# Side-chain replacements in a minibinder against bacterial acyl carrier protein

Target, acyl carrier protein: MSDIFEKVKTVVATQLDVETSAIVPEARFIEDLGADSLDTVELIMALEEEFGCEIPEDQAEQIKTVSDVVELLTSNAVSA

Starting binder: SRERRAELAFVRRLGERFIRMAERALGNPEELRRIEALFEELGERRLRRHPSPEIRRIIDEHLRELRRLRNQ

Computed backbone of the complex, before any changes:
Amino acid sequence: MSDIFEKVKTVVATQLDVETSAIVPEARFIEDLGADSLDTVELIMALEEEFGCEIPEDQAEQIKTVSDVVELLTSNAVSA
Amino acid sequence: SRERRAELAFVRRLGERFIRMAERALGNPEELRRIEALFEELGERRLRRHPSPEIRRIIDEHLRELRRLRNQ
């Protein structure tokens, strides 16, 4: 479980150029981490690459926080 | 060349995602223009990181499709 969070944290830090200390489960990508719409799309795709999965656009639109991503990826890992 | 193949695949998936975004925004010209501009900007970011005529071709192909959807 926390392995997924640590991988997400690394991808987010790289994609958004933020310190890992700012990447907490409740952090909002746009409001707290400085992402814009372009950054969020690129981030979602980078996460797909890292985890070998696909995140449908209607689910991607619902992602607002780091925990939203972790929960989604945890669900995909279980169903794999 | 594995890095290049991975980048090509990434850019292709990026273009496909933007097409789906545009399809959800049909009938909204301002949103369609925003989607096209965002895709063009992201494509240029990828090209600065990994210059490639293949990547430019993929970006241009998807830009044409986005423009087609906007004019629909």
């Amino acid at each position: 479980m926390s392995d997924i969070f640590e991988k997400v944290k690394t991808v987010v830090a790289t994609q958004l150029d933020v310190e890992t200390s700012a990447i907490v489960p409740e952090a909002r990508f746009i409001e707290d981490l400085g992402a814009d719409s372009l950054d969020t799309v690129e981030l979602i795709m980078a996460l797909e690459e890292e985890f070998g999965c696909e995140i449908p656009e209607d689910q991607a639109e619902q992602i607002k926080t780091v925990s939203d991503v972790v929960e989604l990826l945890t669900s995909n890992a279980v169903s794999a | 060349s594995r890095e290049r193949r991975a980048e090509l695949a990434f850019v292709r998936r990026l273009g496909e995602r933007f097409i789906r975004m545009a399809e959800r925004a049909l009938g909204n010209p301002e949103e369609l223009r925003r989607i096209e501009a965002l895709f063009e900007e992201l494509g240029e970011r990828r090209l600065r990181r990994h210059p490639s005529p293949e990547i430019r071709r993929i970006i241009d192909e998807h830009l044409r499709e986005l423009r087609r959807l906007r004019n629909q």

All structures and binding effects described here are computed predictions, not experimental observations.

## The contact face of helices 1 and 2

The first design, carrying Phe18→His and Arg45→Glu, should bind the target less avidly than the starting binder. Originally, Phe18 in helix 1 rests on target Val41, while Arg45 in helix 2 touches target Leu38 and forms a salt bridge with Asp39. The variant cannot be placed reliably. Weaker hydrophobic packing and charge repulsion are both plausible causes, and the starting binder remains the working design.

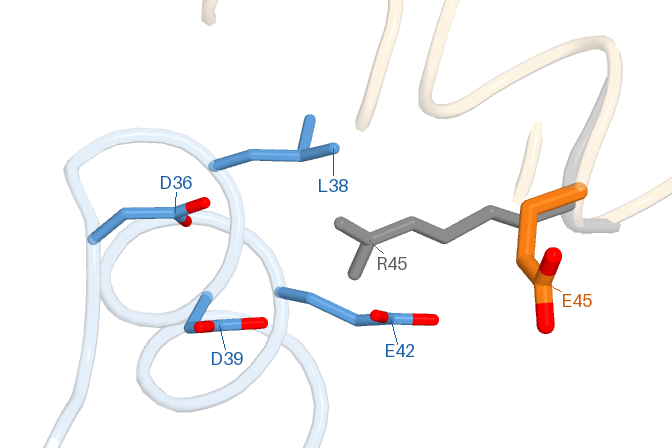
Arg45→Glu overlaid on the earlier pose near target Leu38 and Asp39, with the old side chain gray, the new one orange and target residues blue. Each close-up shows one of several predicted models, with close polar atoms joined by dashes; a bond that most other predictions lack is treated as absent in the text.

Predicted binding after Arg17→Lys and Leu38→Ile is worse than that of the working design. Arg17 lies against target Met45, pairs with Glu48 and Glu57, and hydrogen-bonds to the Ile55 backbone; binder Leu38 meets the target's own Leu38. No dependable pose emerges. Lysine keeps the charge but may not reach as many partners as arginine's guanidinium group, and the branched isoleucine could also contribute.

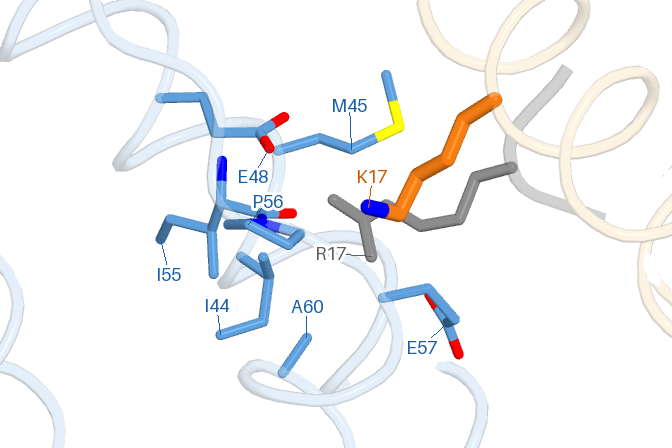
Arg17→Lys near target Met45, Glu48, Ile55 and Glu57.

Under Ala37→Gly and Glu41→Gln, modelled affinity goes up, and both replacements enter the working design. Position 37 makes no lasting target contact in either form, and Gln41 touches target Leu38 as glutamate does. Binder Arg17 gains packing against target Glu57. Removing a negative charge from helix 2 may suit this acidic target, although the two effects are not separated.

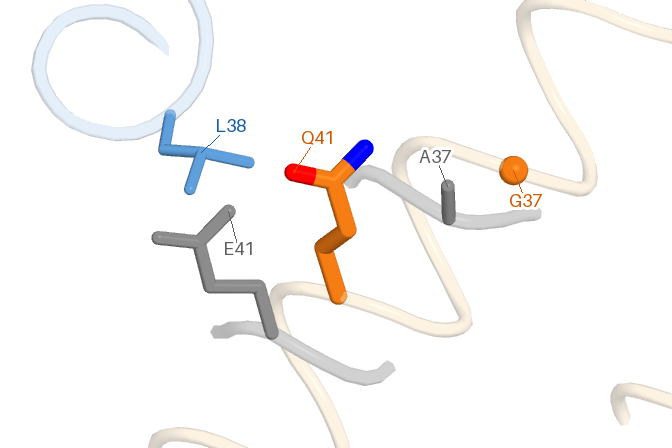
Glu41→Gln and Ala37→Gly, with target Leu38.

## The interface arginines and their neighbors

Arg24→Lys with Arg46→His is predicted to be unfavorable. In the working design, Arg24 leans on target Asp58, whereas lysine only grazes Glu57. At binder position 46, a salt bridge to target Glu42 becomes a hydrogen bond. Histidine is mostly uncharged at neutral pH, so some electrostatic attraction is probably lost.

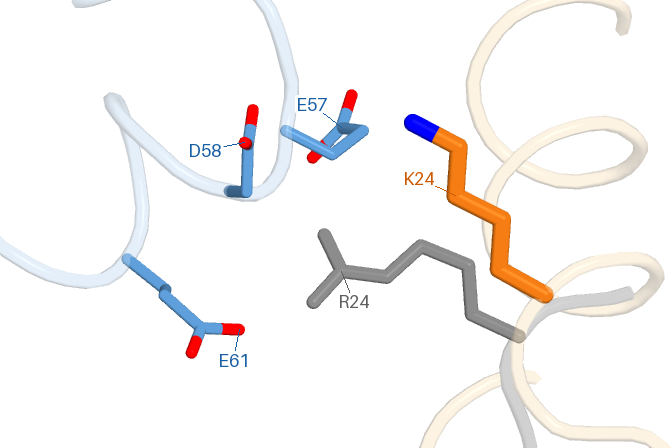
Arg24→Lys near target Glu57, Asp58 and Glu61.

The design with Arg17→His and Arg24→Tyr should bind far less avidly than the working design. Its placement is uncertain, leaving the new contacts unknown. Two positive charges disappear from helix 1, and histidine is probably too short to span target Glu48, Ile55 and Glu57 as Arg17 does.

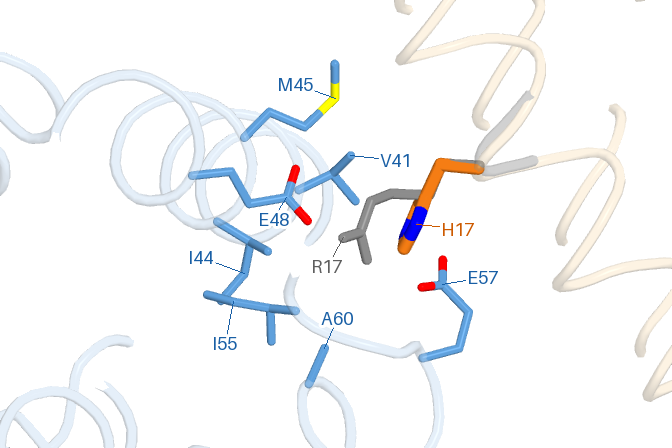
Arg17→His overlaid on the earlier pose near target Met45, Glu48, Ile55 and Glu57.

Computed binding after Leu14→Phe and Arg46→Phe is much worse than that of the working design. Leu14 ordinarily sits against target Met45, and Arg46 pairs with target Glu42. No trustworthy complex results, but a ring may crowd position 14, and phenylalanine at 46 cannot form a salt bridge.

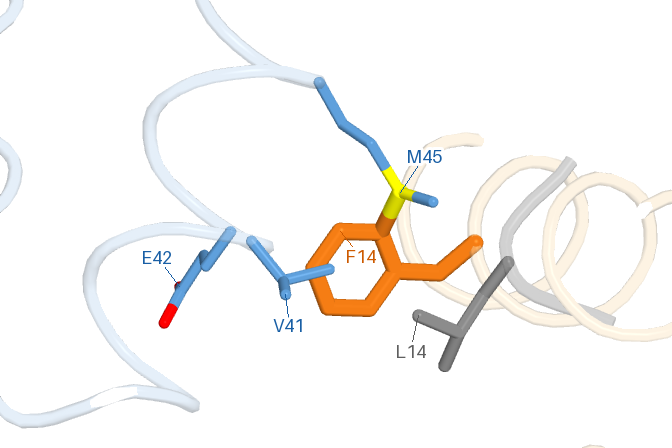
Leu14→Phe near target Val41, Glu42 and Met45.

Under Leu14→Arg and Arg17→His, expected affinity drops sharply. Both original residues contact target Met45, and the variant has no well-defined pose. Arginine at 14 puts a charge into a hydrophobic contact and apparently cannot substitute for the one removed at 17.

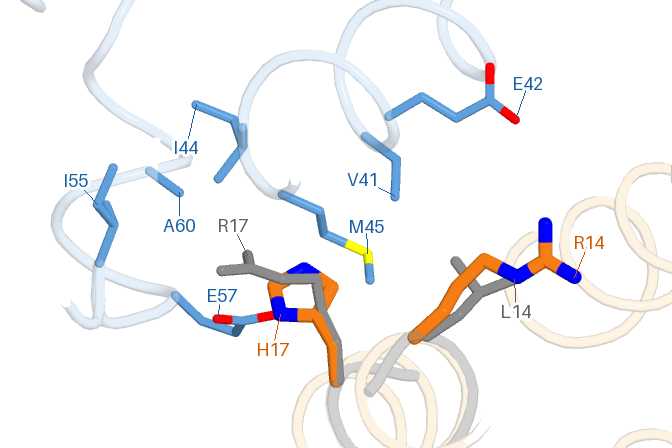
Leu14→Arg and Arg17→His overlaid on the earlier pose near target Val41, Met45 and Glu57.

Arg20→Trp with Arg46→Val is predicted to be strongly unfavorable. These arginines form salt bridges with target Glu57 and Glu42, respectively. The variant's position is unresolved, but neither hydrophobic replacement can pair with a carboxylate, which may explain the loss.

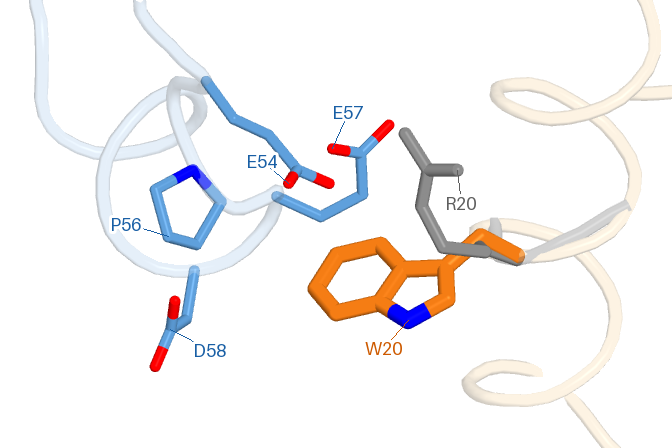
Arg20→Trp overlaid on the earlier pose near target Glu54, Glu57 and Asp58.

## The target helix from Leu38 to Glu49

The design with Arg13→Tyr and Leu38→Met should bind far more avidly than the working design, and both replacements are carried forward. Arg13 pairs with target Glu48, touches Met45 and hydrogen-bonds to its backbone. Tyrosine instead lies across Met45, Glu48 and Glu49, with a hydrogen bond to Glu48. Binder Met38 preserves the contact with target Leu38.

Nearby, binder Phe10 gains contacts with target Ala46 and Glu49, and Arg17 shifts its packing from target Glu57 to Glu48. Binder Leu42 loses target Val41, and Arg45 loses a salt bridge to target Glu42. The tyrosine ring may seat helix 1 more snugly while its hydroxyl satisfies a carboxylate, though the flexible methionine may share the credit.

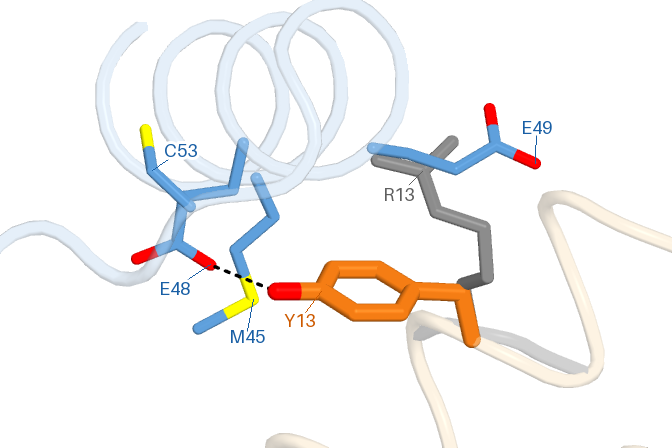
Arg13→Tyr near target Met45, Glu48 and Glu49, with the old binder overlaid on the new pose.

Modelled binding after Tyr13→Arg and Arg34→Phe is far worse than that of the new working design. The restored arginine forms salt bridges with target Glu48 and Glu49, yet the packing just gained by binder Phe10 and Arg17 disappears. Neither residue at 34 holds a target contact. This suggests that packing matters more than charge pairing at 13, although an indirect effect of Phe34 remains possible.

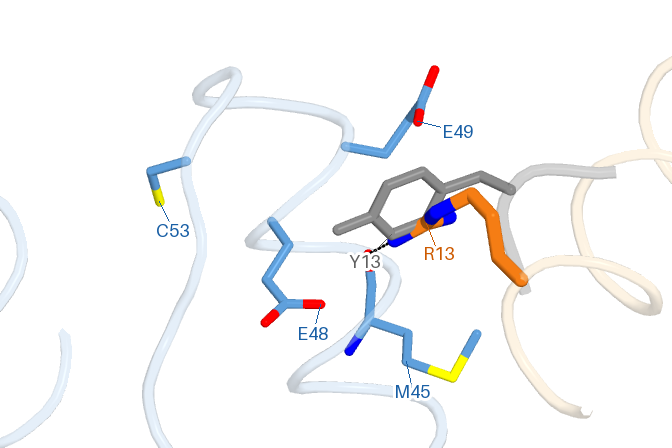
Tyr13→Arg near target Met45, Glu48 and Glu49.

Under Phe10→Trp and Met38→Leu, predicted affinity falls steeply. Tryptophan retains phenylalanine's contacts with target Glu42, Met45, Ala46 and Glu49 and adds a hydrogen bond to Glu42. However, binder Tyr13 loses its hold on target Met45 and Glu48, and the restored leucine only brushes target Leu38 and Val41. The larger ring may dislodge the tyrosine one helical turn away.

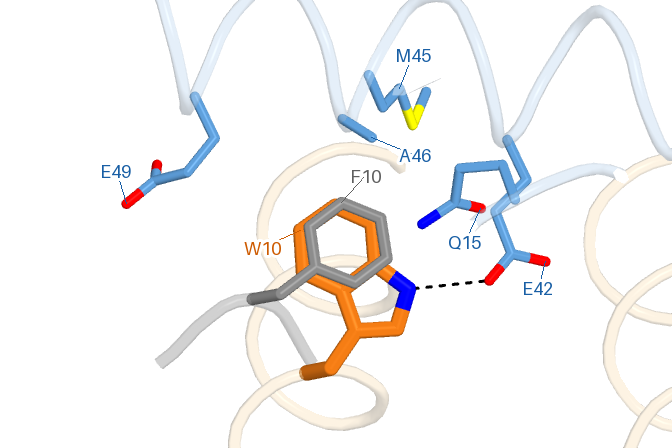
Phe10→Trp near target Glu42, Met45, Ala46 and Glu49.

Phe10→Trp with Tyr13→Arg is computed to be highly unfavorable. Trp10 keeps target Glu42 and Met45 but misses Ala46 and Glu49. Arg13 pairs with target Glu48 and Glu49, while Arg17 loses packing on target Glu48 and Glu54 and its salt bridge to Glu54. The new ion pairs apparently do not compensate.

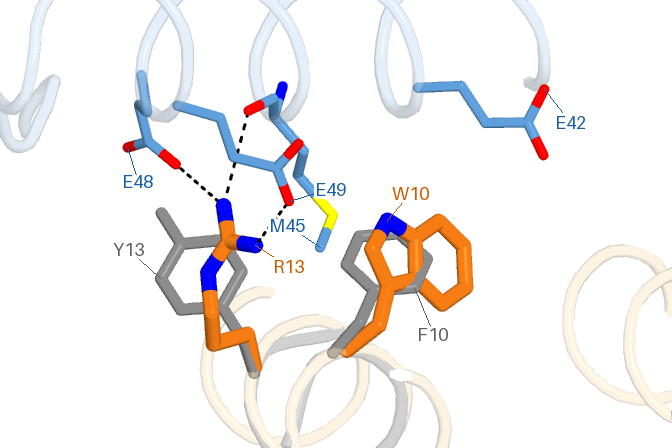
Phe10→Trp and Tyr13→Arg near target Glu42, Met45, Glu48 and Glu49, with the old binder overlaid on the new pose.

The design with Tyr13→Arg and Leu69→Ile should bind less avidly than the working design. Here arginine scarcely reaches target Met45 and Glu48, and position 69 in helix 3 has no persistent target contact before or after. Binder Phe10 loses target Ala46, and Arg17 again packs less extensively, pointing to the missing tyrosine as the likelier cause.

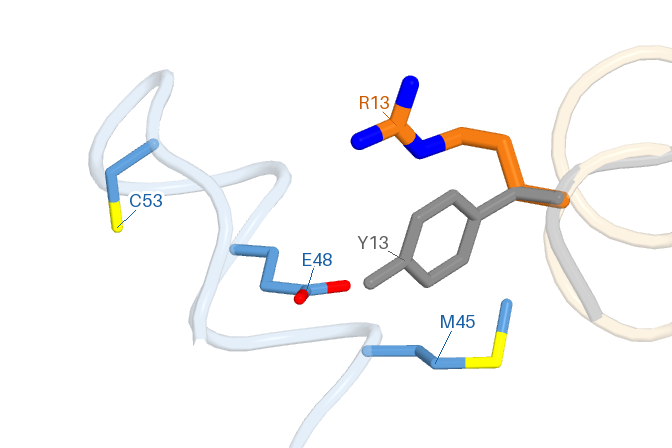
Tyr13→Arg near target Met45 and Glu48, with the old binder overlaid on the new pose.

Expected binding after Phe10→Trp and Arg34→Phe is much worse than that of the working design. Trp10 trades packing on target Glu42 for a hydrogen bond, and position 34 stays outside the interface. Tyr13 again loses target Met45 and Glu48, now with binder Met38 present, which supports the idea that tryptophan disturbs its neighbor.

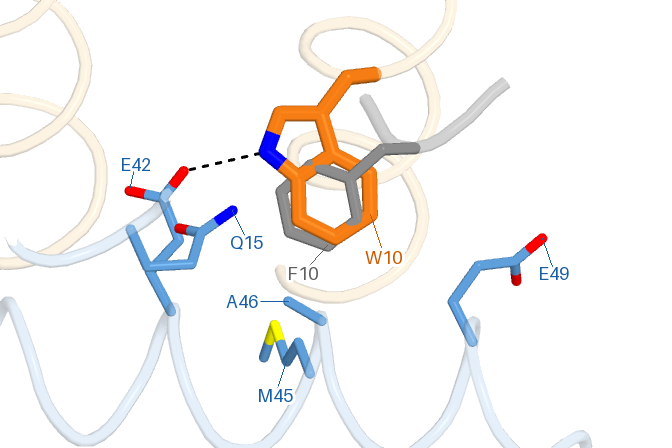
Phe10→Trp near target Gln15, Glu42, Met45 and Glu49.

## Around binder position 42

Under Phe10→Trp and Leu42→Ala, computed affinity goes down markedly. Leu42 in helix 2 normally rests on target Leu38 and Glu42, and the variant cannot be positioned with confidence. Alanine may leave a gap there, compounding any crowding by tryptophan.

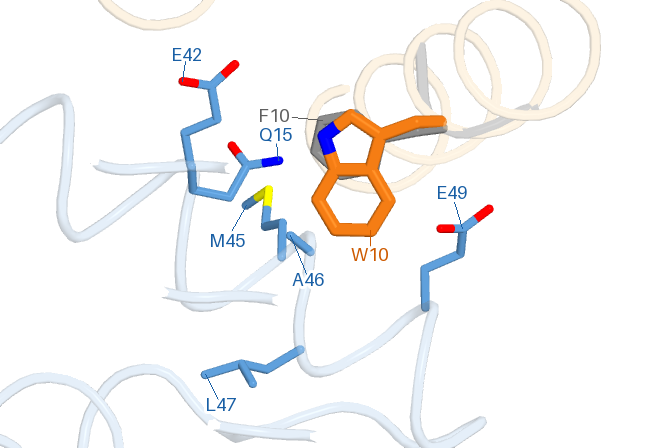
Phe10→Trp overlaid on the earlier pose near target Glu42, Met45, Ala46 and Glu49.

Tyr13→Val with Leu42→Trp is predicted to be very unfavorable. Without a reliable pose, the cause is conjectural. Valine lacks tyrosine's reach and cannot hydrogen-bond to target Glu48, while tryptophan may overfill the space beside target Leu38 and Glu42.

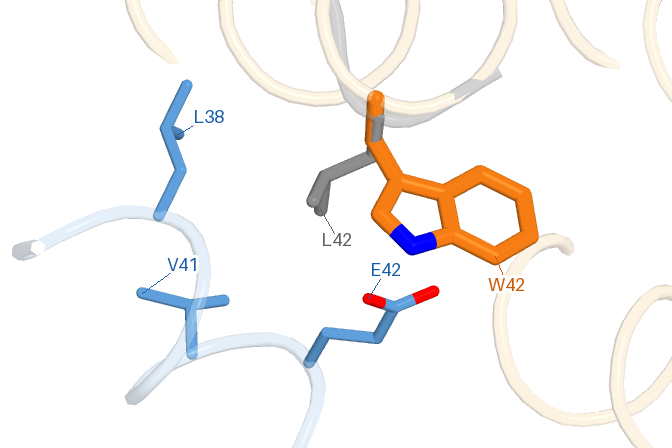
Leu42→Trp overlaid on the earlier pose near target Leu38, Val41 and Glu42.

The design with Leu42→Met and Arg45→Asp should bind far less avidly than the working design. Arg45 pairs with target Asp36 and Asp39, which would probably repel an aspartate. No convincing bound arrangement emerges, so methionine's fit in place of leucine remains unknown.

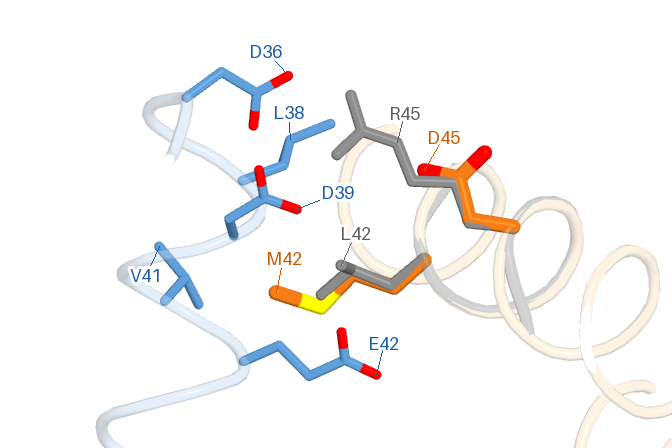
Leu42→Met and Arg45→Asp overlaid on the earlier pose near target Asp36, Leu38, Asp39 and Glu42.

## The whole interface

The best design carries Arg13→Tyr, Ala37→Gly, Leu38→Met and Glu41→Gln. Its interface is modelled with confidence, and its predicted binding is far better than that of the starting binder.

Final binder: SRERRAELAFVRYLGERFIRMAERALGNPEELRRIEGMFEQLGERRLRRHPSPEIRRIIDEHLRELRRLRNQ

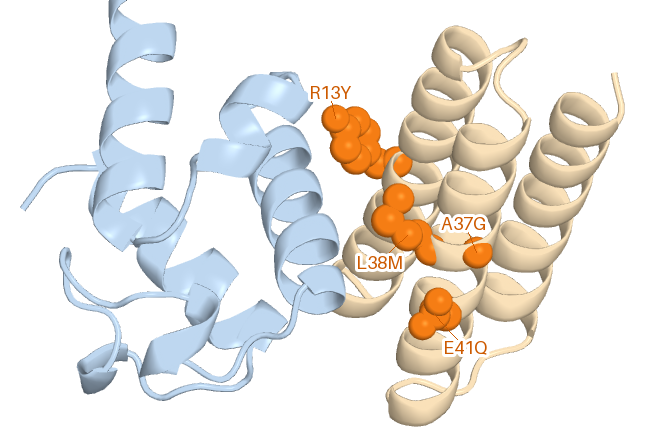
The final complex, with the target pale blue, the binder pale orange and side chains that differ from the start as orange spheres.

The predictions favor a binder that covers target Met45 and Leu38 with well-fitted side chains and meets the surrounding carboxylates with arginines. On helix 1, this means Phe10 and Tyr13 as an aromatic pair, with hydrophobic Leu14 and Phe18 also against Met45. Arg17 engages target Glu48, Glu54, Glu57 and the Ile55 backbone, supported by binder Arg20 and Arg24. On helix 2, Met38, neutral Gln41 and Leu42 surround target Leu38, while Arg45 pairs with target Asp36 and Asp39, and Arg46 with target Glu42.

The predictions disfavor designs with tryptophan at binder position 10, arginine or valine at 13, an acid at 45, or replacements of Leu14, Phe18, Leu42 or these five arginines. Because every replacement is made alongside another, the recurring patterns carry the most weight: phenylalanine at 10, tyrosine at 13, and arginine at 17 and 46.